Scientist: What is the target, and where does the binder sit?

Colleague: It is a DUF2846 domain-containing protein from Cytophagia. An 82-residue helical minibinder lies against a site made of helices, strands and loops. All the structures and binding outcomes here are computed predictions, not measurements.

Scientist: Then these are our starting sequences.

Target: MPNIFMKKTLIFAFYLAFWIVPLAAYSQNSARLAKVHIYNAAFANIKIKTHPANSKEIVIKSGEYVLIQSSQDSLAFVSGKAVVYLKLEQGRNYYLRVTQSDIGEPILVRRHKVIDEVTEREFQWTLLANDEAFVPKQVFNF

Binder: SEEEDDNERIVAEVLKKYKKEFRKLVDQGRASDKEILKIAQKIKKETRKKVGEGDPKRAKRVGNAIVALFFKYVAKVEAKAQ

Structure prediction before any mutation:
């Protein structure tokens, strides 16, 4: 049987190849729209409102990757006290990651979730480490 | 709940251990992307052990959460080195 090191090496190489194809396909389909990629790495689902584009909450399940495409000049993503503001440029990609509360916070706030803008590299590392495909489970147009 | 308390305990223990391993790599000049991703796999493996084989979905959720917090720490350390 192949050892664990050999399996991890093959999986890593496969995920790198997987990486290029999905991103290119999404760019080709919506070249003019800004794209906001969101991954929920927290324990529980998160409900996010976007302003000004959407009055309804979207739900992103724990471990779920969603894509928001938008022609807006800007969007704010709000969940409780967590807020991220993005100034959007057409044709650009933006990456958000939802995590549990900061490591240094008291245990009493452990259910608090944080939304951070991250680099493409950090986003892809998170998906890769979680064995997730680089294909969103849900796509929204705001 | 008791499950949520146990999840937080596992997060704290595993994250502390692997932050320390990462800092050793940084001090040795060995903190490559490959080594960082290797630590992420160790996190997933250790989390499965601590959660137990009877709850694979929970093990996945907790492991994913720790990995994300670990990558947040890596990014913070890299930013300070710039």
């Amino acid at each position: 049987m192949p050892n664990i090191f050999m399996k991890k090496t093959l999986i890593f190489a496969f995920y790198l190849a997987f990486w290029i194809v999905p991103l290119a396909a999404y760019s080709q389909n919506s070249a003019r729209l800004a794209k906001v990629h969101i991954y929920n790495a927290a324990f529980a689902n998160i409900k996010i409102k976007t302003h000004p584009a959407n009055s309804k909450e979207i739900v992103i399940k724990s471990g779920e990757y969603v894509l928001i495409q938008s022609s807006q000049d800007s969007l704010a993503f709000v969940s409780g006290k967590a807020v991220v503001y993005l100034k959007l440029e057409q044709g650009r990609n933006y990456y958000l990651r939802v995590t549990q509360s900061d490591i240094g916070e008291p245990i009493l706030v452990r259910r608090h979730k944080v939304i951070d803008e991250v680099t493409e590299r950090e986003f892809q590392w998170t998906l890769l480490a979680n064995d997730e495909a680089f294909v969103p489970k849900q796509v929204f147009n705001f | 709940s008791e499950e949520e308390d146990d999840n937080e305990r596992i997060v704290a223990e595993v994250l502390k251990k692997y932050k320390k391993e990462f800092r050793k790599l940084v001090d040795q000049g060995r903190a490559s992307d490959k080594e960082i991703l290797k630590i992420a796999q160790k996190i997933k493996k250790e989390t499965r052990k601590k959660v137990g084989e009877g709850d694979p979905k929970r093990a996945k959720r907790v492991g994913n959460a720790i990995v994300a917090l670990f990558f947040k720490y890596v990014a913070k350390v890299e930013a300070k080195a710039q």

Each mutation is in the binder and is compared with the reference, the best design so far. Take K44V, in helix 2. The lysine forms a salt bridge with target D131 and a hydrogen bond to the backbone of target A129.

Colleague: Predicted binding is much stronger, and this mutant becomes the reference. Valine only grazes A129, while binder K60 gains a hydrogen bond to the backbone of target N130. Perhaps the lysine's bonds do not repay the cost of immobilizing a flexible, charged side chain.

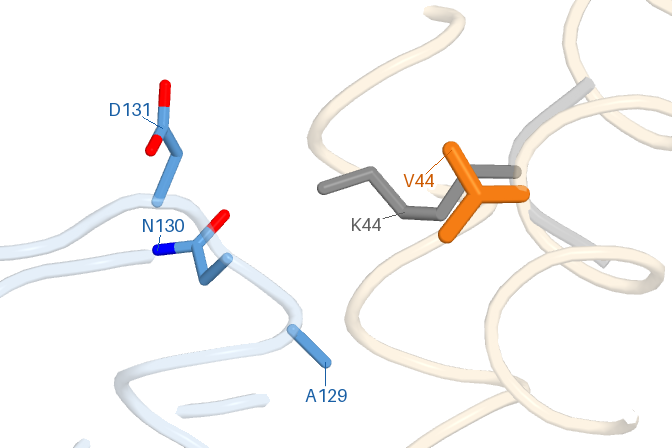
K44V beside target A129, N130 and D131, with the old side chain gray, the new one orange and target residues blue. Dashes in these pictures mark polar contacts in a single prediction; the text counts only contacts that most of the models share.

Scientist: What about I36H? That helix 2 isoleucine rests against target W125.

Colleague: It comes out behind in the prediction. Histidine still meets W125, but binder F71 trades target T126 for E122, and binder E8 loses its salt bridge to target R110. A polar ring probably suits the tryptophan less well than a hydrocarbon does.

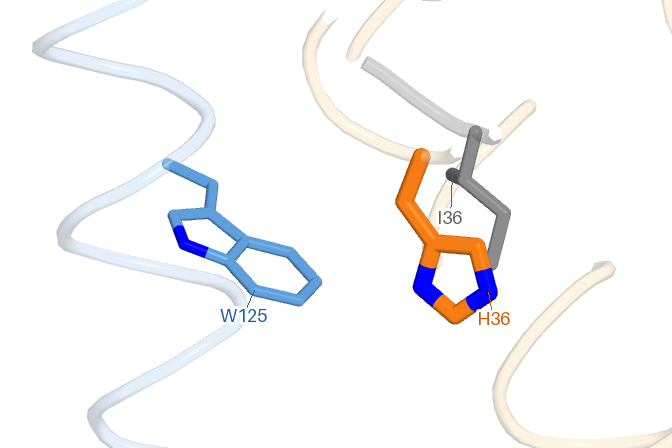
I36H next to target W125.

Scientist: In helix 3, F71 lies against target W125, T126 and A129. What does F71H do?

Colleague: The predicted effect is strongly negative. Histidine keeps only W125, and binder K60's bond to target N130 and binder E4's salt bridge to target R111 both disappear. The smaller, more polar ring seems a poor fit for this patch.

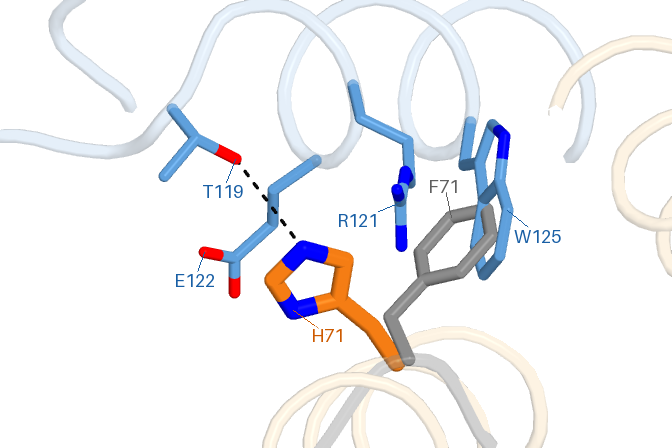
F71H with target T119, R121, E122 and W125, the old binder overlaid on the new pose.

Scientist: And K72R, where the helix 3 lysine pairs with target D116?

Colleague: Predicted binding is essentially unchanged, so the lysine stays. Arginine bridges both D116 and target D102, and binder A65 gains a backbone hydrogen bond with target A41. Either positive side chain apparently serves, and the extra bonds bring no clear benefit.

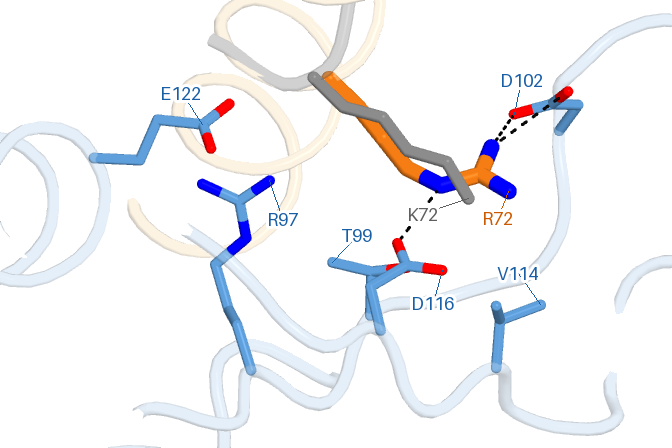
K72R among target R97, T99, D102, V114, D116 and E122.

Scientist: A68, also in helix 3, lightly brushes target A41, R97, T99 and T126. How does A68G fare?

Colleague: It is predicted to improve binding and joins K44V in the reference. Glycine still skims all but T126. Binder N64 gains hydrogen bonds to the backbone of target N40 and A42, and binder R61 meets target S62, though K60's bond to N130 goes. Glycine usually destabilizes a helix, but removing the methyl may let this one settle closer.

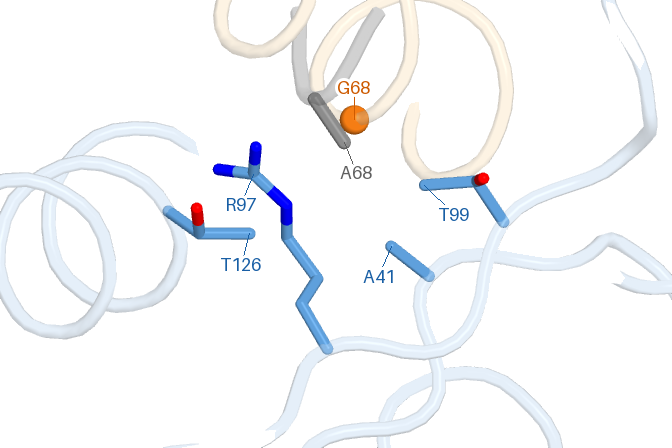
A68G facing target A41, R97, T99 and T126.

Scientist: What about G63S? This helix 3 glycine hardly reaches target N130.

Colleague: The prediction stays level, and the reference stands. Serine touches N130 just as lightly, while binder L69 picks up target D102. There seems to be room for a small side chain, but little for it to do.

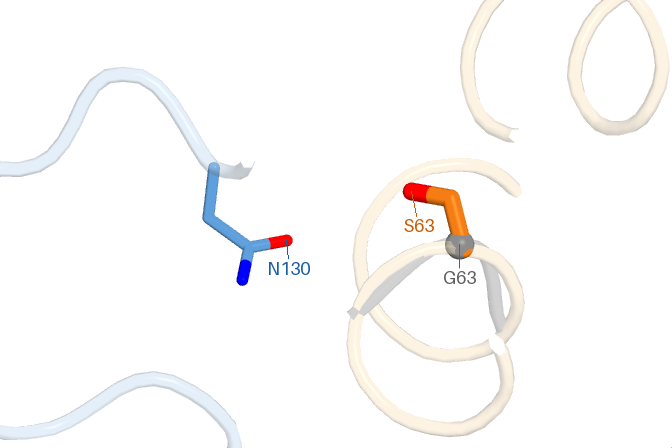
G63S near target N130, the old binder overlaid on the new pose.

Scientist: A75P replaces a helix 3 alanine that just grazes target E122.

Colleague: Predicted binding is weaker. Proline does press against E122, and binder E8 and V74 gain contact with target I103 and W125, respectively. But proline lacks the amide hydrogen for a helical hydrogen bond, and the resulting strain probably outweighs those gains.

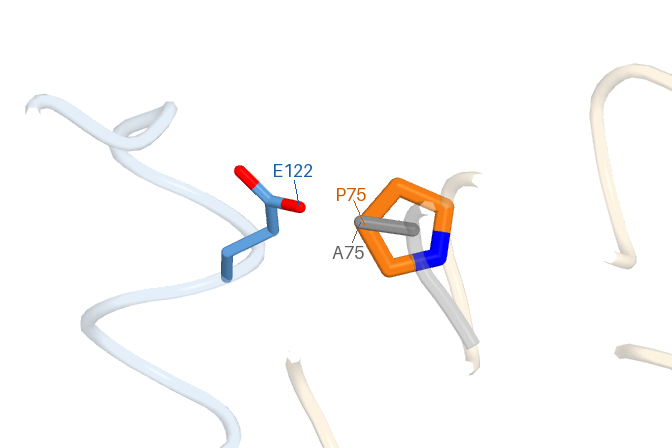
A75P beside target E122.

Scientist: And L69N? The leucine, in helix 3, leans on target Q100.

Colleague: That mutant comes out far behind in the prediction. Asparagine only skims target T99, Q100 and S101, and binder A65 loses target A42. Even against a polar residue, leucine's nonpolar bulk appears to supply packing that an amide cannot.

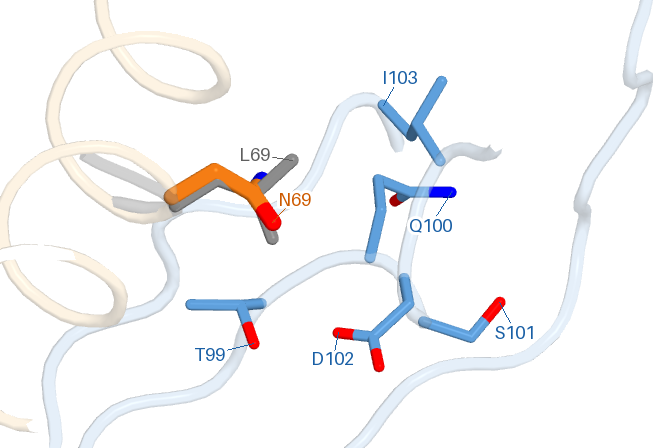
L69N with target T99, Q100, S101, D102 and I103.

Scientist: In helix 2, A40 is in faint contact with target A129. What happens with A40L?

Colleague: It is predicted to impair binding severely. Leucine packs against A129, and binder E8 reaches target P106 and I107. However, binder R61, A65 and F71 lose target S62, A42 and T126, respectively. The added bulk probably pushes helix 3 out of its seat.

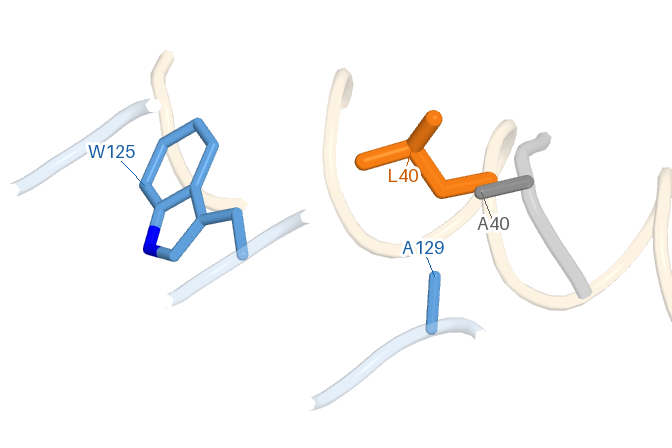
A40L near target W125 and A129.

Scientist: E4R reverses a charge in helix 1, where the glutamate pairs with target R111.

Colleague: The predicted effect is negligible, and E4 stays. Arginine rests against R111 despite their like charges. That suggests this salt bridge contributes little, perhaps because water screens charges near the binder's end.

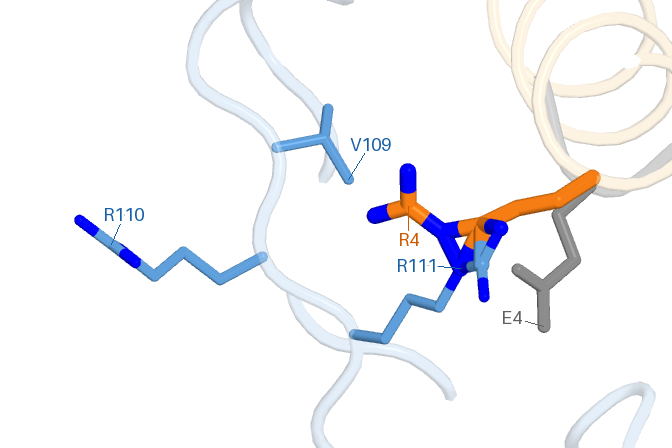
E4R beside target V109, R110 and R111.

Scientist: What does F71E do to the phenylalanine's contact with target W125, T126 and A129?

Colleague: Predicted binding is much weaker. No reliable pose emerges, so I can't describe new contacts. Plausibly, replacing the ring with a carboxylate both removes packing and puts a charge against a largely nonpolar surface.

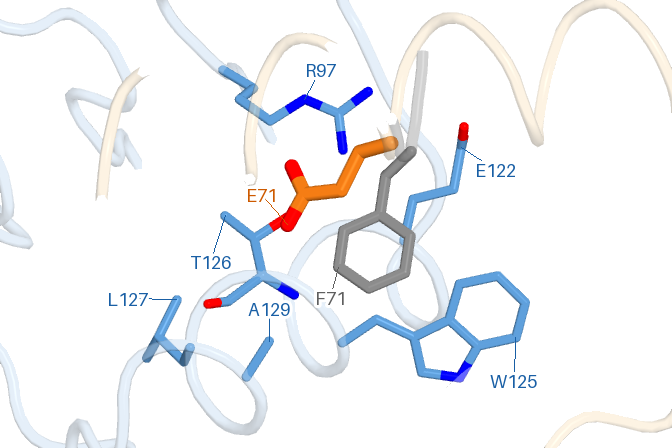
F71E overlaid on the reference's pose, with target R97, E122, W125, T126, L127 and A129.

Scientist: V11, in helix 1, sits against target F43 and I103. How about V11I?

Colleague: It ties with the reference in the prediction and isn't kept. Isoleucine holds F43 but not I103, while binder E8 gains packing on target R111. Either branched hydrocarbon seems adequate.

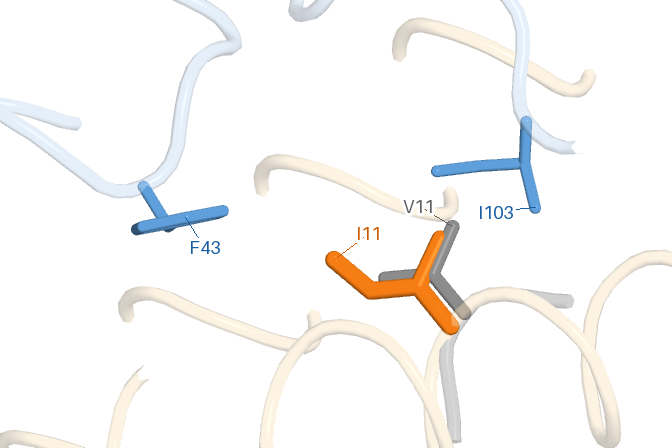
V11I with target F43 and I103.

Scientist: F71W puts a larger ring where phenylalanine meets target W125, T126 and A129.

Colleague: The predicted effect is large and negative. Tryptophan lies against target R121 and W125 and hydrogen-bonds to the W125 backbone, but gives up T126 and A129. Binder N64 also loses a hydrogen bond to target N130. The bigger ring probably cannot occupy the same space, so aromatic character alone seems insufficient.

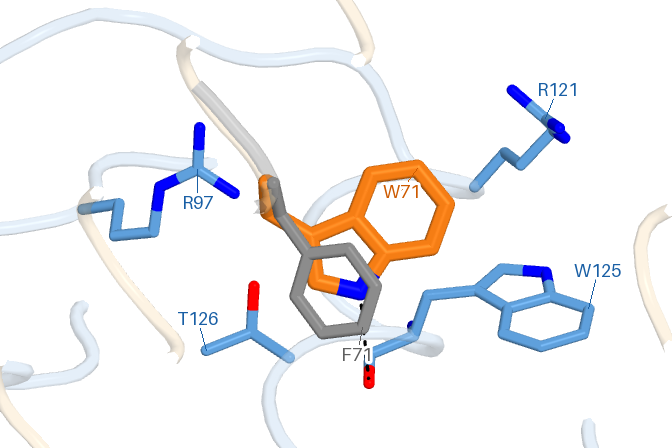
F71W with target R97, R121, W125 and T126, the old binder overlaid on the new pose.

Scientist: And R61Y? This helix 3 arginine lies along target F43 and S62.

Colleague: It falls far behind in the prediction. Tyrosine keeps F43 but loses S62. Binder L37 gains target L128, but binder N64 and A65 both lose their hold on target A42. A rigid ring may be unable to follow this loop as a flexible arginine does.

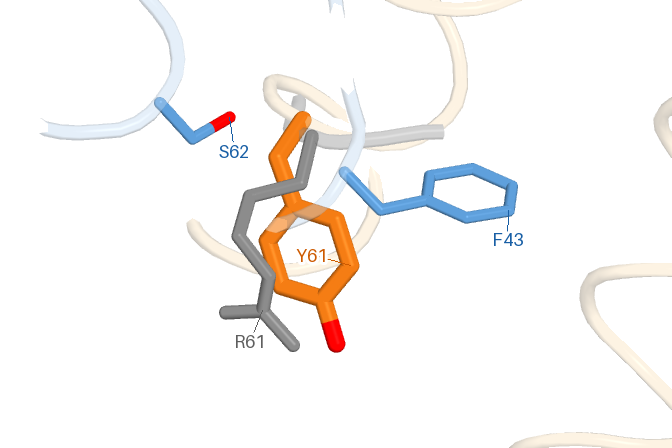
R61Y against target F43 and S62.

Scientist: V74, in helix 3, has no consistent target contact in the reference. What does V74A do?

Colleague: Predicted binding is stronger, so the reference now carries K44V+A68G+V74A. Alanine only brushes target W125, but binder D33 gains a hydrogen bond to that tryptophan, L37 meets target L128, and A75 meets target E122. Binder K60 and N64 lose contacts with target E132 and N130, respectively. Alanine favors helices, and its small size may let the neighbors close around the target helix.

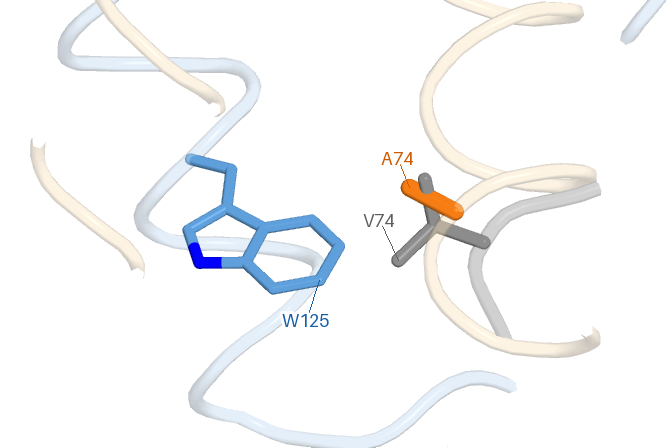
V74A near target W125.

Scientist: What about D33N? The helix 2 aspartate forms a salt bridge with target R121, and both packs against and hydrogen-bonds to target W125.

Colleague: It is predicted to impair binding. Asparagine keeps the packing but loses the hydrogen bond to W125, and offers R121 only a neutral hydrogen bond. Binder K60 regains target E132, without making up the loss. As the shapes are so similar, the charge probably matters.

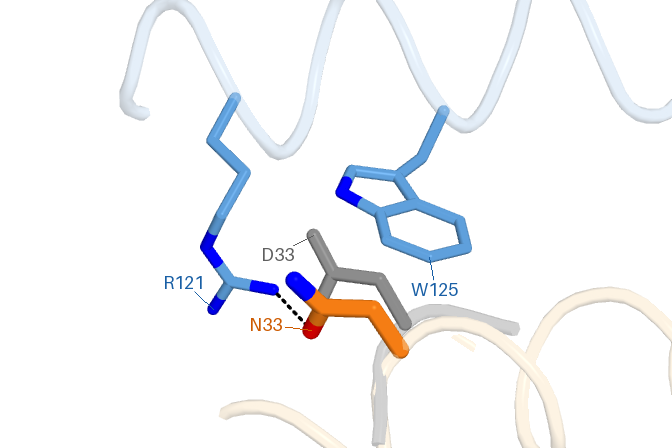
D33N with target R121 and W125.

Scientist: A65, in helix 3, nestles against target A42 and F43. How does A65V compare?

Colleague: Predicted binding is far weaker. Valine keeps both contacts and adds target Q100, and binder N64 and K60 recover target N130 and E132. Yet binder E4, D5 and E8 all lose contacts with target R111. The branched side chain may act as a wedge, shifting the whole binder.

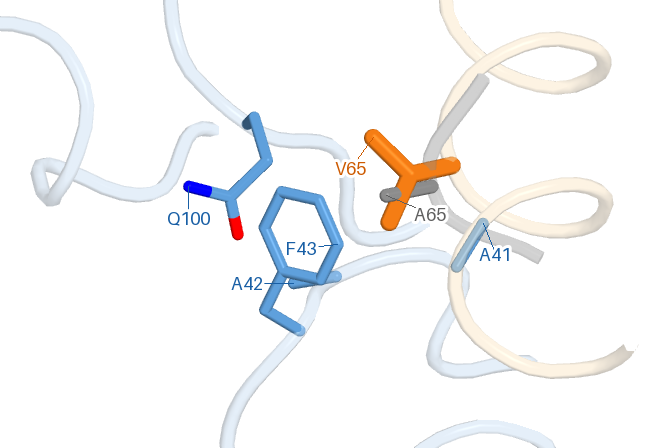
A65V with target A41, A42, F43 and Q100.

Scientist: F71Y adds a hydroxyl to the ring that meets target W125, T126 and A129.

Colleague: The predicted effect is strongly negative, and the reference stands. Tyrosine keeps W125 and T126 but loses A129. The hydroxyl may lack room or a hydrogen-bonding partner. Together with histidine, glutamate and tryptophan, this points to a need for both phenylalanine's shape and its nonpolar character.

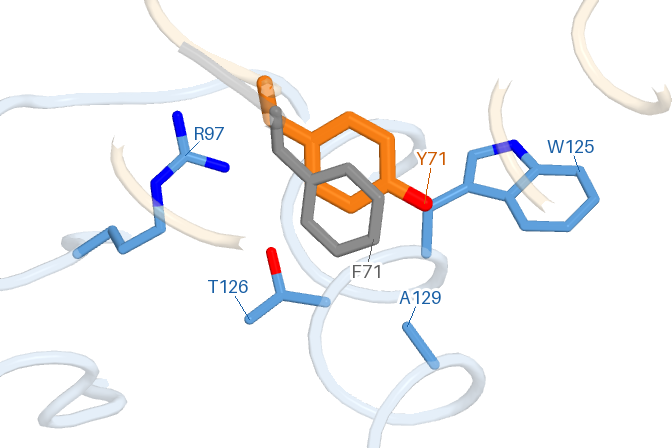
F71Y with target R97, W125, T126 and A129.

Scientist: Which design is best overall?

Colleague: K44V+A68G+V74A, which comes out far ahead of the start in the prediction and has a confidently modelled interface.

Its sequence is: SEEEDDNERIVAEVLKKYKKEFRKLVDQGRASDKEILKIAQKIVKETRKKVGEGDPKRAKRVGNAIVGLFFKYAAKVEAKAQ

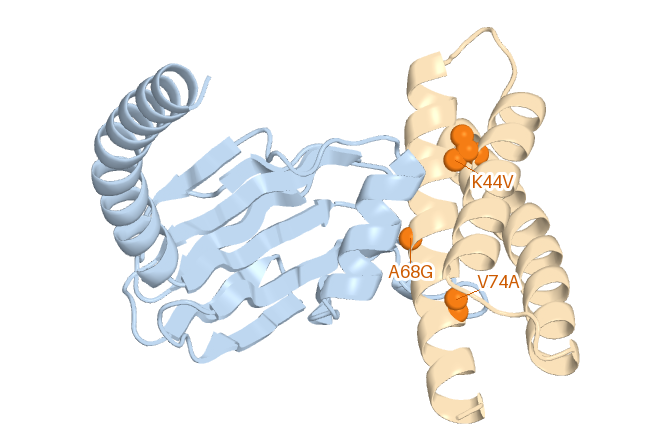
The final complex, with the target pale blue, the binder pale orange and side chains that differ from the start shown as orange spheres.

Scientist: So what does this target want from a binder?

Colleague: The predictions favor close, mostly nonpolar packing at two patches. On the target helix bearing W125, T126 and A129, they favor binder F71, a hydrocarbon side chain like I36, and an acid at 33 facing target R121. Around target A42, F43 and Q100, they favor a small A65, a flexible R61 and a nonpolar L69, with valine or isoleucine at 11. Binder N64 hydrogen-bonds to that region, though no mutant tests it.

They also favor compact binder residues nearby: alanine at 40 and 74, glycine at 68, and valine over lysine at 44. Lysine or arginine serves at 72, opposite target D116, while the charge at 4 seems to matter little. They disfavor extra bulk at 40 or 65, polar replacements at 36 or 69, tyrosine at 61, proline at 75, and every substitute tried for F71. A new contact is a poor guide by itself, since what happens to the neighbors often appears to matter more.